Client: The target is an anti-sigma factor antagonist from Solirubrobacterales, with this sequence: MSSLARIVVEQHGAFPVVAIEGEVDASNATEISRSIDAALSNHSIALVVDLTETGYLDSAGINLLFALGARLRDRQQRLLLVVDPASPVARIVAISGLAVAERTEETRAAALEQAHAGL

The starting binder is a nanobody: QVQLQESGGGLVQAGGSLRLSCAASAALSSFELVGWYRQAPGKERAAAAAAIKGGATFAADSVKGRFTISRDNAKNTVYLQMNSLKPEDTAVYYCAAARDLASDNKYWGQGTQVTVSS

Which site are we considering?

Consultant: A patch of helices and loops spanning roughly target Gly55 to Phe66 and Pro88 to Val100. All structures and binding outcomes here are computed estimates, and none has been measured. Each step mutates the parent, meaning the best binder design so far.

Client: Step 1 makes Gly55Ser, Ala56Leu and Phe58Gly in CDR2. What happens?

Consultant: The starting nanobody has no reliable placement on the target, so its contacts are unknown. This variant is a poorer predicted binder. It cannot be placed either, leaving the loss unexplained.

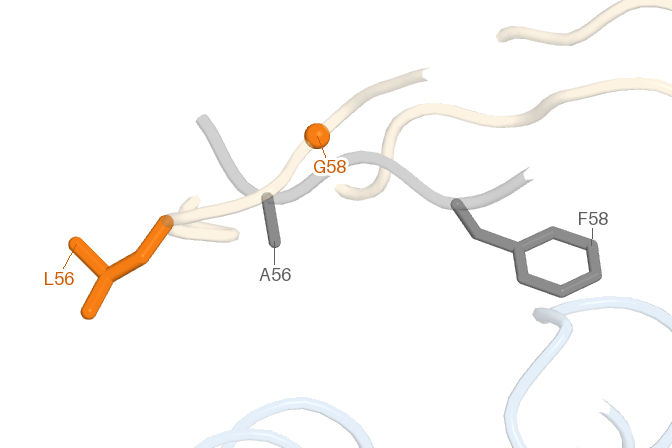
Phe58Gly and Ala56Leu, with the old binder overlaid on the new pose, show old side chains in gray and new in orange, while target residues, blue in close-ups, are too distant to appear. Only one of the repeated predictions is pictured each time, with dashes for its possible hydrogen bonds; some don't hold up in repeat predictions, and the text doesn't count them.

Client: Step 2 is Ala102Trp, in CDR3.

Consultant: Ala102 has no known partner. The result is a predicted loss, and the tryptophan alone does not settle how the nanobody docks.

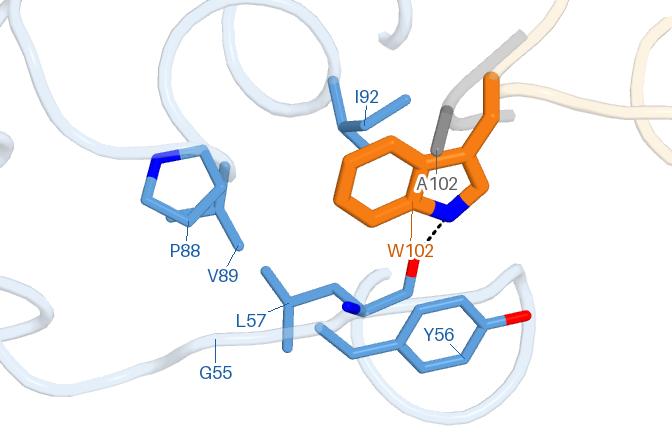
Ala102Trp near target Tyr56, Leu57, Pro88, Val89 and Ile92.

Client: What about step 3, with Lys53Glu in CDR2 and Ser103Ile and Asp104Trp in CDR3?

Consultant: These also make a poorer predicted binder. The docking is uncertain before and after, so no contact accounts for it.

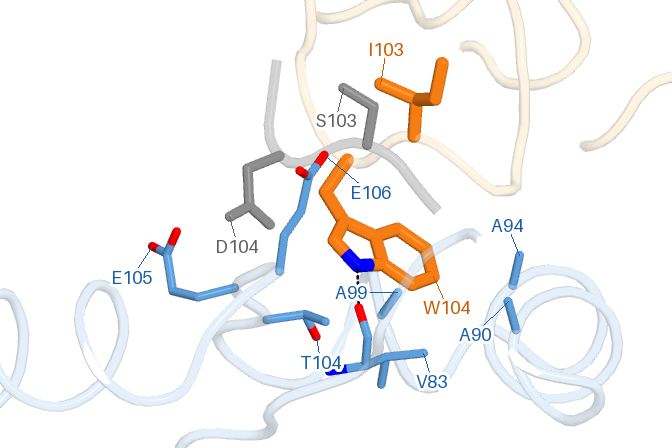
Asp104Trp and Ser103Ile near target Val83, Ala90 and Ala94, with the old binder overlaid on the new pose.

Client: Step 4 puts an aromatic ring into CDR2 with Ile52Tyr.

Consultant: That brings a predicted loss, again without a trustworthy pose to interpret.

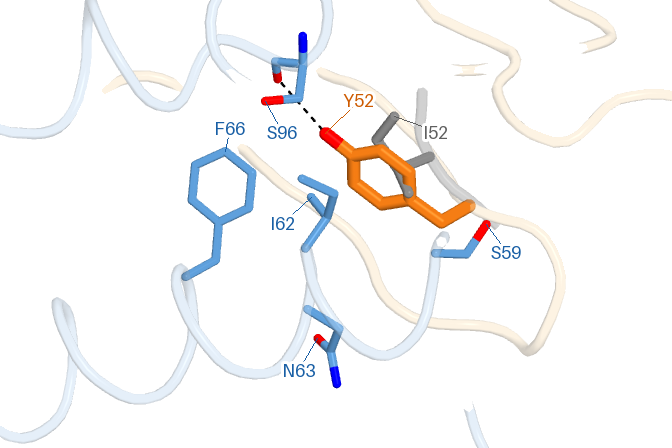
Ile52Tyr near target Ser59, Ile62, Asn63, Phe66 and Ser96.

Client: Step 5 combines Glu32Asp and Leu33Ala in CDR1 with Ile52Arg in CDR2.

Consultant: It is a poorer predicted binder, with no dependable contacts to say why. The starting sequence remains the parent.

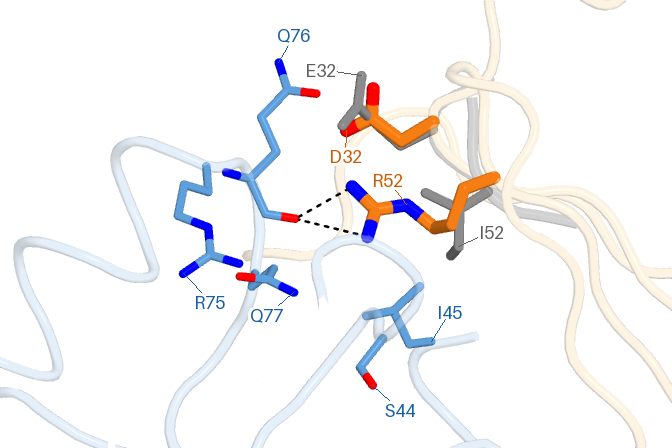
Ile52Arg and Glu32Asp near target Ser44, Ile45 and Arg75, with the old binder overlaid on the new pose.

Client: Step 6 is Ala98Leu, at the base of CDR3.

Consultant: Ala98 has no assignable contacts. The mutation gives a large predicted gain and is carried forward. The nanobody now has a defined pose, yet Leu98 only grazes target Ile95. That hardly explains the gain, so the leucine may instead help support the binding loops.

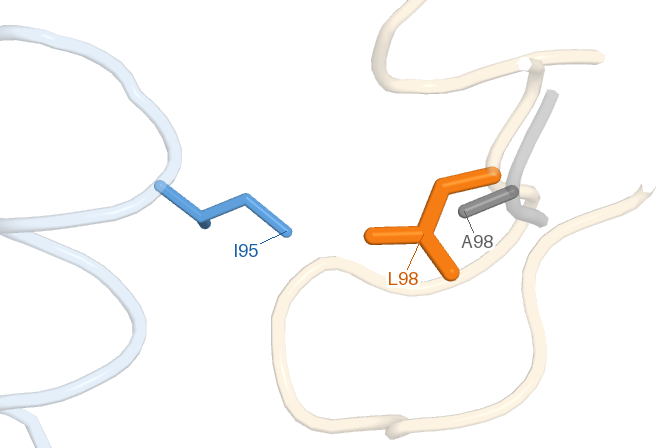
Ala98Leu beside target Ile95.

Client: Step 7 makes Glu32Arg, Ile52Gln and Ala56Ser. What do those positions touch?

Consultant: Binder Glu32 hydrogen-bonds to the side chain and backbone of target Ser59, close to the like charge of target Asp58. Binder Ile52 rests against target Ser59, Ile62 and Ser96. Binder Ala56 meets target Phe66, and its backbone hydrogen-bonds to target Asn63.

The variant is a far poorer predicted binder and loses its defined pose. Disrupted hydrogen bonds or the loss of a nonpolar side chain could be responsible, but the effects cannot be separated.

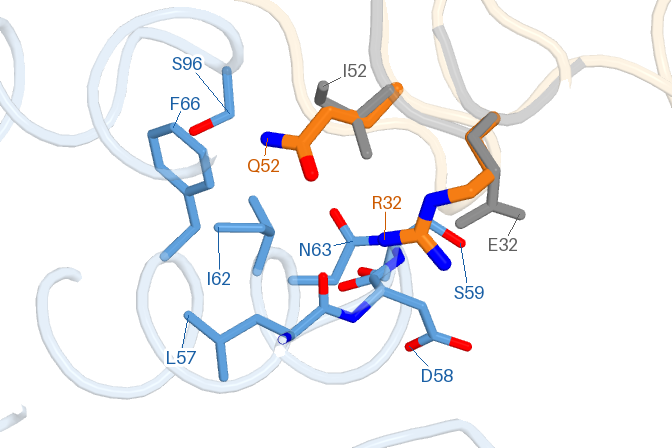
Glu32Arg and Ile52Gln, overlaid on the parent's pose, near target Asp58, Ser59, Ile62 and Ser96.

Client: Step 8 brings Ala56Gly, Ala102Trp and Lys106Tyr.

Consultant: In the parent, Ala56 contacts target Asn63 and Phe66, Ala102 lies against target Tyr56, and CDR3's Lys106 sits near the similarly positive target Arg91. The combination is a better predicted binder and becomes the parent.

Gly56 keeps the backbone hydrogen bond but gives up target Phe66. Trp102 spreads over target Tyr56, Pro88, Val89 and Ile92 and hydrogen-bonds to the backbone of target Leu57. Tyr106 just brushes target Arg91 and Ile95, while binder Asp100 loses a hydrogen bond to target Tyr56.

Filling a hydrophobic patch and removing charge repulsion may both help, though no mutation is isolated. Ala102Trp alone is a predicted loss in step 2, so any benefit probably depends on the surrounding residues.

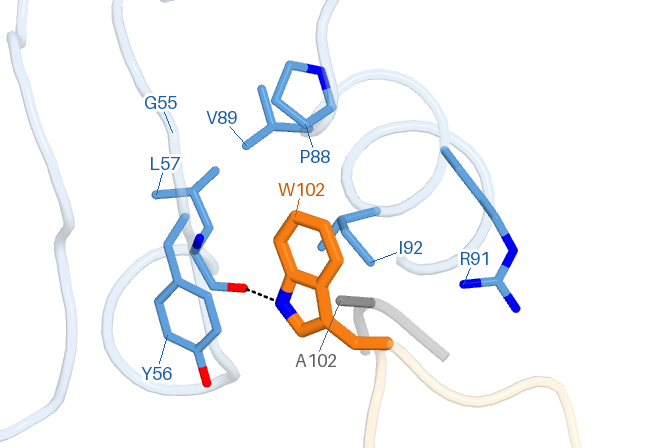
Ala102Trp among target Tyr56, Leu57, Pro88, Val89 and Ile92.

Client: Step 9 is Asp104Trp by itself.

Consultant: Binder Asp104 forms a salt bridge with target Arg91. Replacing it causes a large predicted loss, and no reliable pose remains. The cause could be the missing charge, the ring's bulk or both.

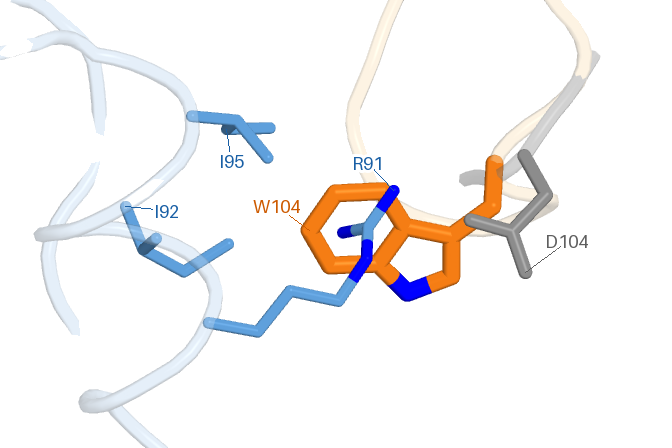
Asp104Trp, overlaid on the parent's pose, near target Arg91, Ile92 and Ile95.

Client: How does Leu101Tyr, in CDR3, fare in step 10?

Consultant: Leu101 sits against target Asp58 and Ile92, with its backbone hydrogen-bonded to target Arg91. Tyrosine makes a far poorer predicted binder. It keeps those contacts, reaches target Ile95, and both touches and hydrogen-bonds to target Ser59. Binder Glu32 meanwhile trades its packing against that serine for a backbone hydrogen bond. The added contacts do not explain the loss, though the ring may crowd Glu32.

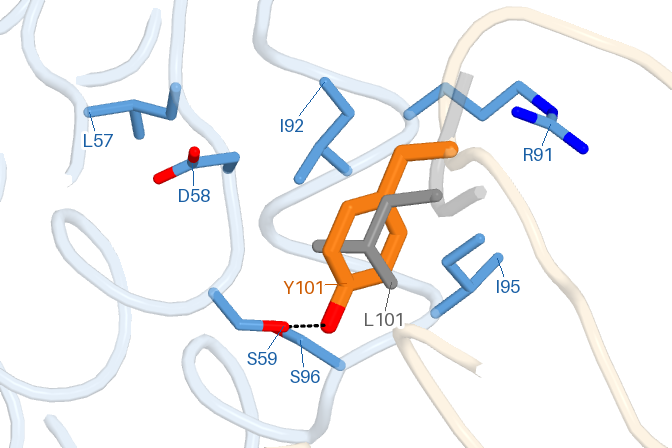
Leu101Tyr among target Asp58, Ser59, Arg91, Ile92 and Ile95.

Client: Step 11 combines Gly54Ser, Gly56Ala and Leu101Val.

Consultant: In CDR2, Gly54 skims target Asn63 and Gly56 hydrogen-bonds to it, while Leu101 has the contacts just described. The predicted loss is large, and the docking becomes uncertain. An earlier parent docks with Ala56, so suspicion falls more on the serine or the shorter, branched valine.

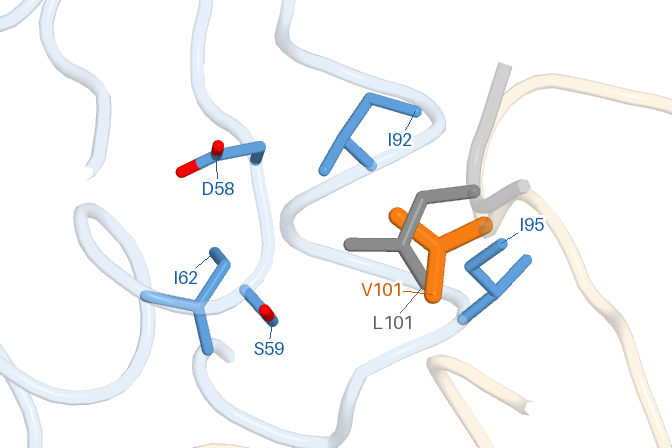
Leu101Val, overlaid on the parent's pose, near target Asp58, Ser59 and Ile92.

Client: Step 12 changes one residue, Gly56Ile.

Consultant: The glycine's contact is its backbone hydrogen bond to target Asn63. Isoleucine gives a poorer predicted binder. It leans on target Phe66, and binder Phe58 gains target Ile95, but the hydrogen bond disappears and binder Ile52 loses target Ile62. A bulky side chain here probably shifts CDR2.

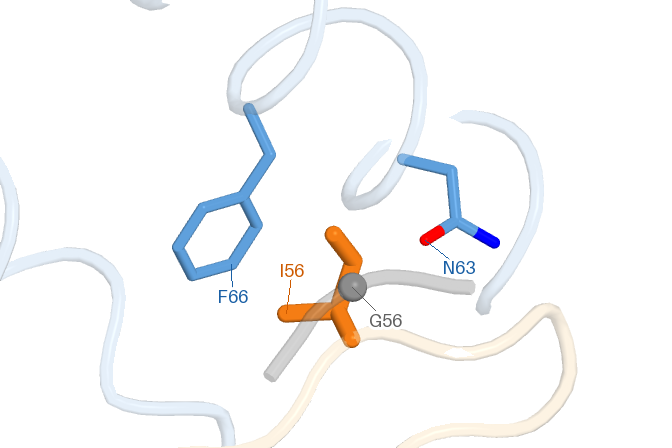
Gly56Ile beside target Asn63 and Phe66.

Client: Step 13 makes Gly54Ser, Phe58Trp and Leu98Phe.

Consultant: Binder Phe58 lies on target Ser96 and Gly97, while Gly54 and Leu98 lightly touch target Asn63 and Ile95, respectively. Enlarging all three brings a large predicted loss and leaves no dependable pose. Crowding is plausible. Gly54Ser also appears in step 11, but neither step isolates it.

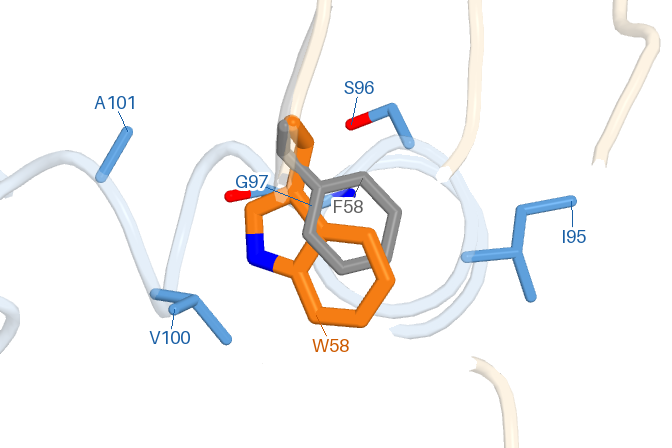
Phe58Trp, overlaid on the parent's pose, near target Ile95, Ser96, Gly97 and Val100.

Client: Step 14 pairs Phe58Tyr with Asp104Glu.

Consultant: The parent's Phe58 covers target Ser96 and Gly97, and its Asp104 pairs with target Arg91. This is a predicted gain, and both mutations join the parent. Tyr58 retains the ring's contacts and extends to target Val100, whereas Glu104 hardly touches target Arg91. The wider aromatic contact may be the benefit, although the two mutations come together. The salt bridge appears dispensable, which makes its loss an incomplete explanation for step 9.

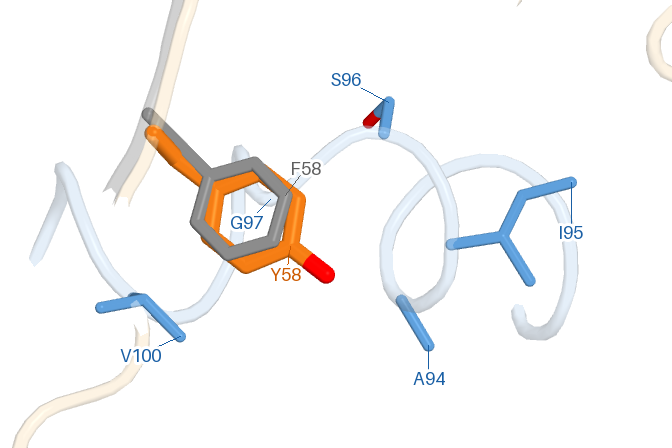
Phe58Tyr beside target Ser96, Gly97 and Val100.

Client: Step 15 has Gly56Ile, Thr57Leu and Trp102Phe.

Consultant: Binder Gly56 bonds to target Asn63, neighbouring Thr57 grazes target Phe66, and Trp102 covers the patch around target Tyr56. The result is a far poorer predicted binder.

Ile56 touches target Ile62, Asn63 and Phe66 without the hydrogen bond, and Leu57 finds no lasting partner. Phe102 picks up target Gly55 and a backbone bond to target Arg91, but loses target Val89 and the bond to target Leu57. Binder Glu32 and Ile52 also lose some packing. Binder Asp100 bonds to target Tyr56 and Glu104 forms a salt bridge with target Arg91, without rescuing the design. A shifted CDR2, as suspected in step 12, and the smaller ring may both contribute.

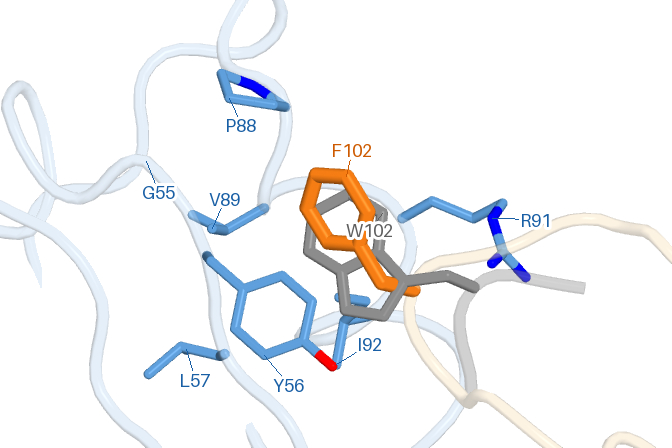
Trp102Phe among target Gly55, Tyr56, Leu57, Pro88, Val89 and Ile92.

Client: What do Glu32Met and Glu104Thr do in step 16?

Consultant: Binder Glu32 holds target Ser59 through hydrogen bonds, while Glu104 makes only glancing contact with target Arg91. A large predicted loss follows, with no reliable placement. Methionine cannot reproduce the glutamate's hydrogen bonds, a likely cause, though the threonine may matter too.

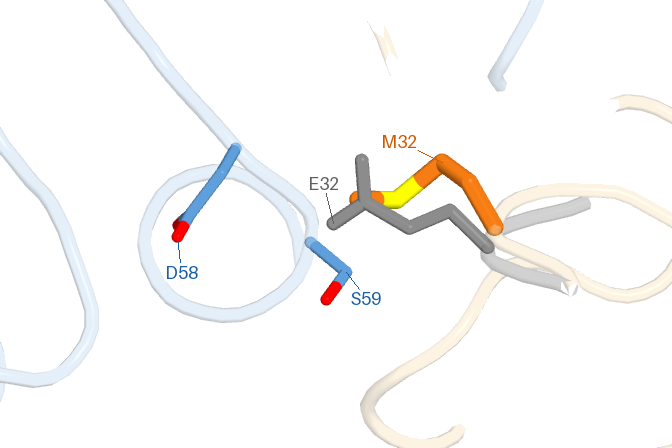
Glu32Met, overlaid on the parent's pose, near target Asp58 and Ser59.

Client: Step 17 makes Glu32Gln and Lys53Asp.

Consultant: Glu32 bonds to target Ser59 despite the nearby negative target Asp58, and Lys53 bonds through its backbone to target Asn63. The variant is a poorer predicted binder. Asp53 preserves the backbone bond, but Gln32 merely rests against the serine. The lost hydrogen bonds may outweigh any relief from repulsion, although the charge reversal at binder position 53 could also count.

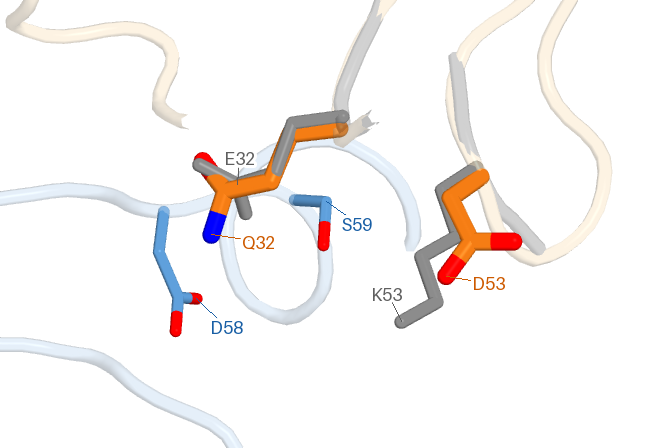
Glu32Gln and Lys53Asp, shown with target Asp58 and Ser59.

Client: Step 18 is Tyr58Ile.

Consultant: Binder Tyr58 spans target Ser96, Gly97 and Val100. Swapping it produces a large predicted loss. Ile58 reaches only target Gly97, suggesting that a short, branched side chain cannot cover this surface as a flat ring does.

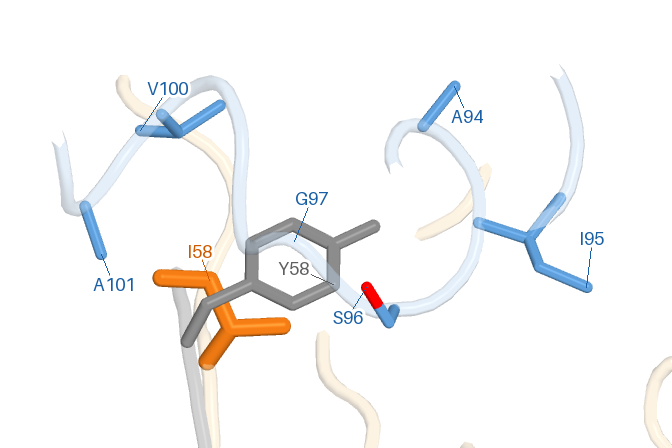
Tyr58Ile beside target Ser96, Gly97 and Val100.

Client: Which design is best overall?

Consultant: The one from step 14, a far better predicted binder than the start, with a confidently modelled interface. It carries Ala56Gly, Phe58Tyr, Ala98Leu, Ala102Trp, Asp104Glu and Lys106Tyr.

Its sequence is: QVQLQESGGGLVQAGGSLRLSCAASAALSSFELVGWYRQAPGKERAAAAAAIKGGGTYAADSVKGRFTISRDNAKNTVYLQMNSLKPEDTAVYYCAALRDLWSENYYWGQGTQVTVSS

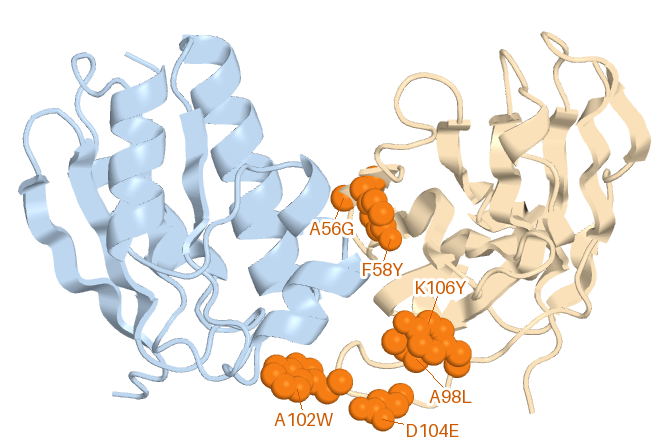
The whole final complex, with the target pale blue, the binder pale orange and side chains that differ from the start as orange spheres.

Client: So what does this target want from a binder?

Consultant: In CDR3, the predictions favor hydrophobic side chains of particular shapes: Trp102 over target Tyr56, Pro88, Val89 and Ile92, and Leu101 against target Asp58 and Ile92. Leu98 is the one mutation that gives a large predicted gain alone, despite scant contact. The backbones of binder Leu101 and Ser103 hold target Arg91, with no salt bridge apparently needed.

In CDR1, they favor Glu32 hydrogen-bonding to target Ser59, with nonpolar Leu33 against target Ile95. In CDR2, they favor Ile52 against target Ser59, Ile62 and Ser96, and the Tyr58 ring across target Ser96, Gly97 and Val100. The backbones of binder Lys53 and a small Gly56 bond to target Asn63.

They disfavor isoleucine at binder positions 56 and 58, tyrosine at 101 and tryptophan at 104. Replacing binder Glu32 or Gly54 also looks risky, though that evidence comes only from combined mutations. Overall, the predictions favor keeping these hydrogen bonds and close fits over simply adding contacts.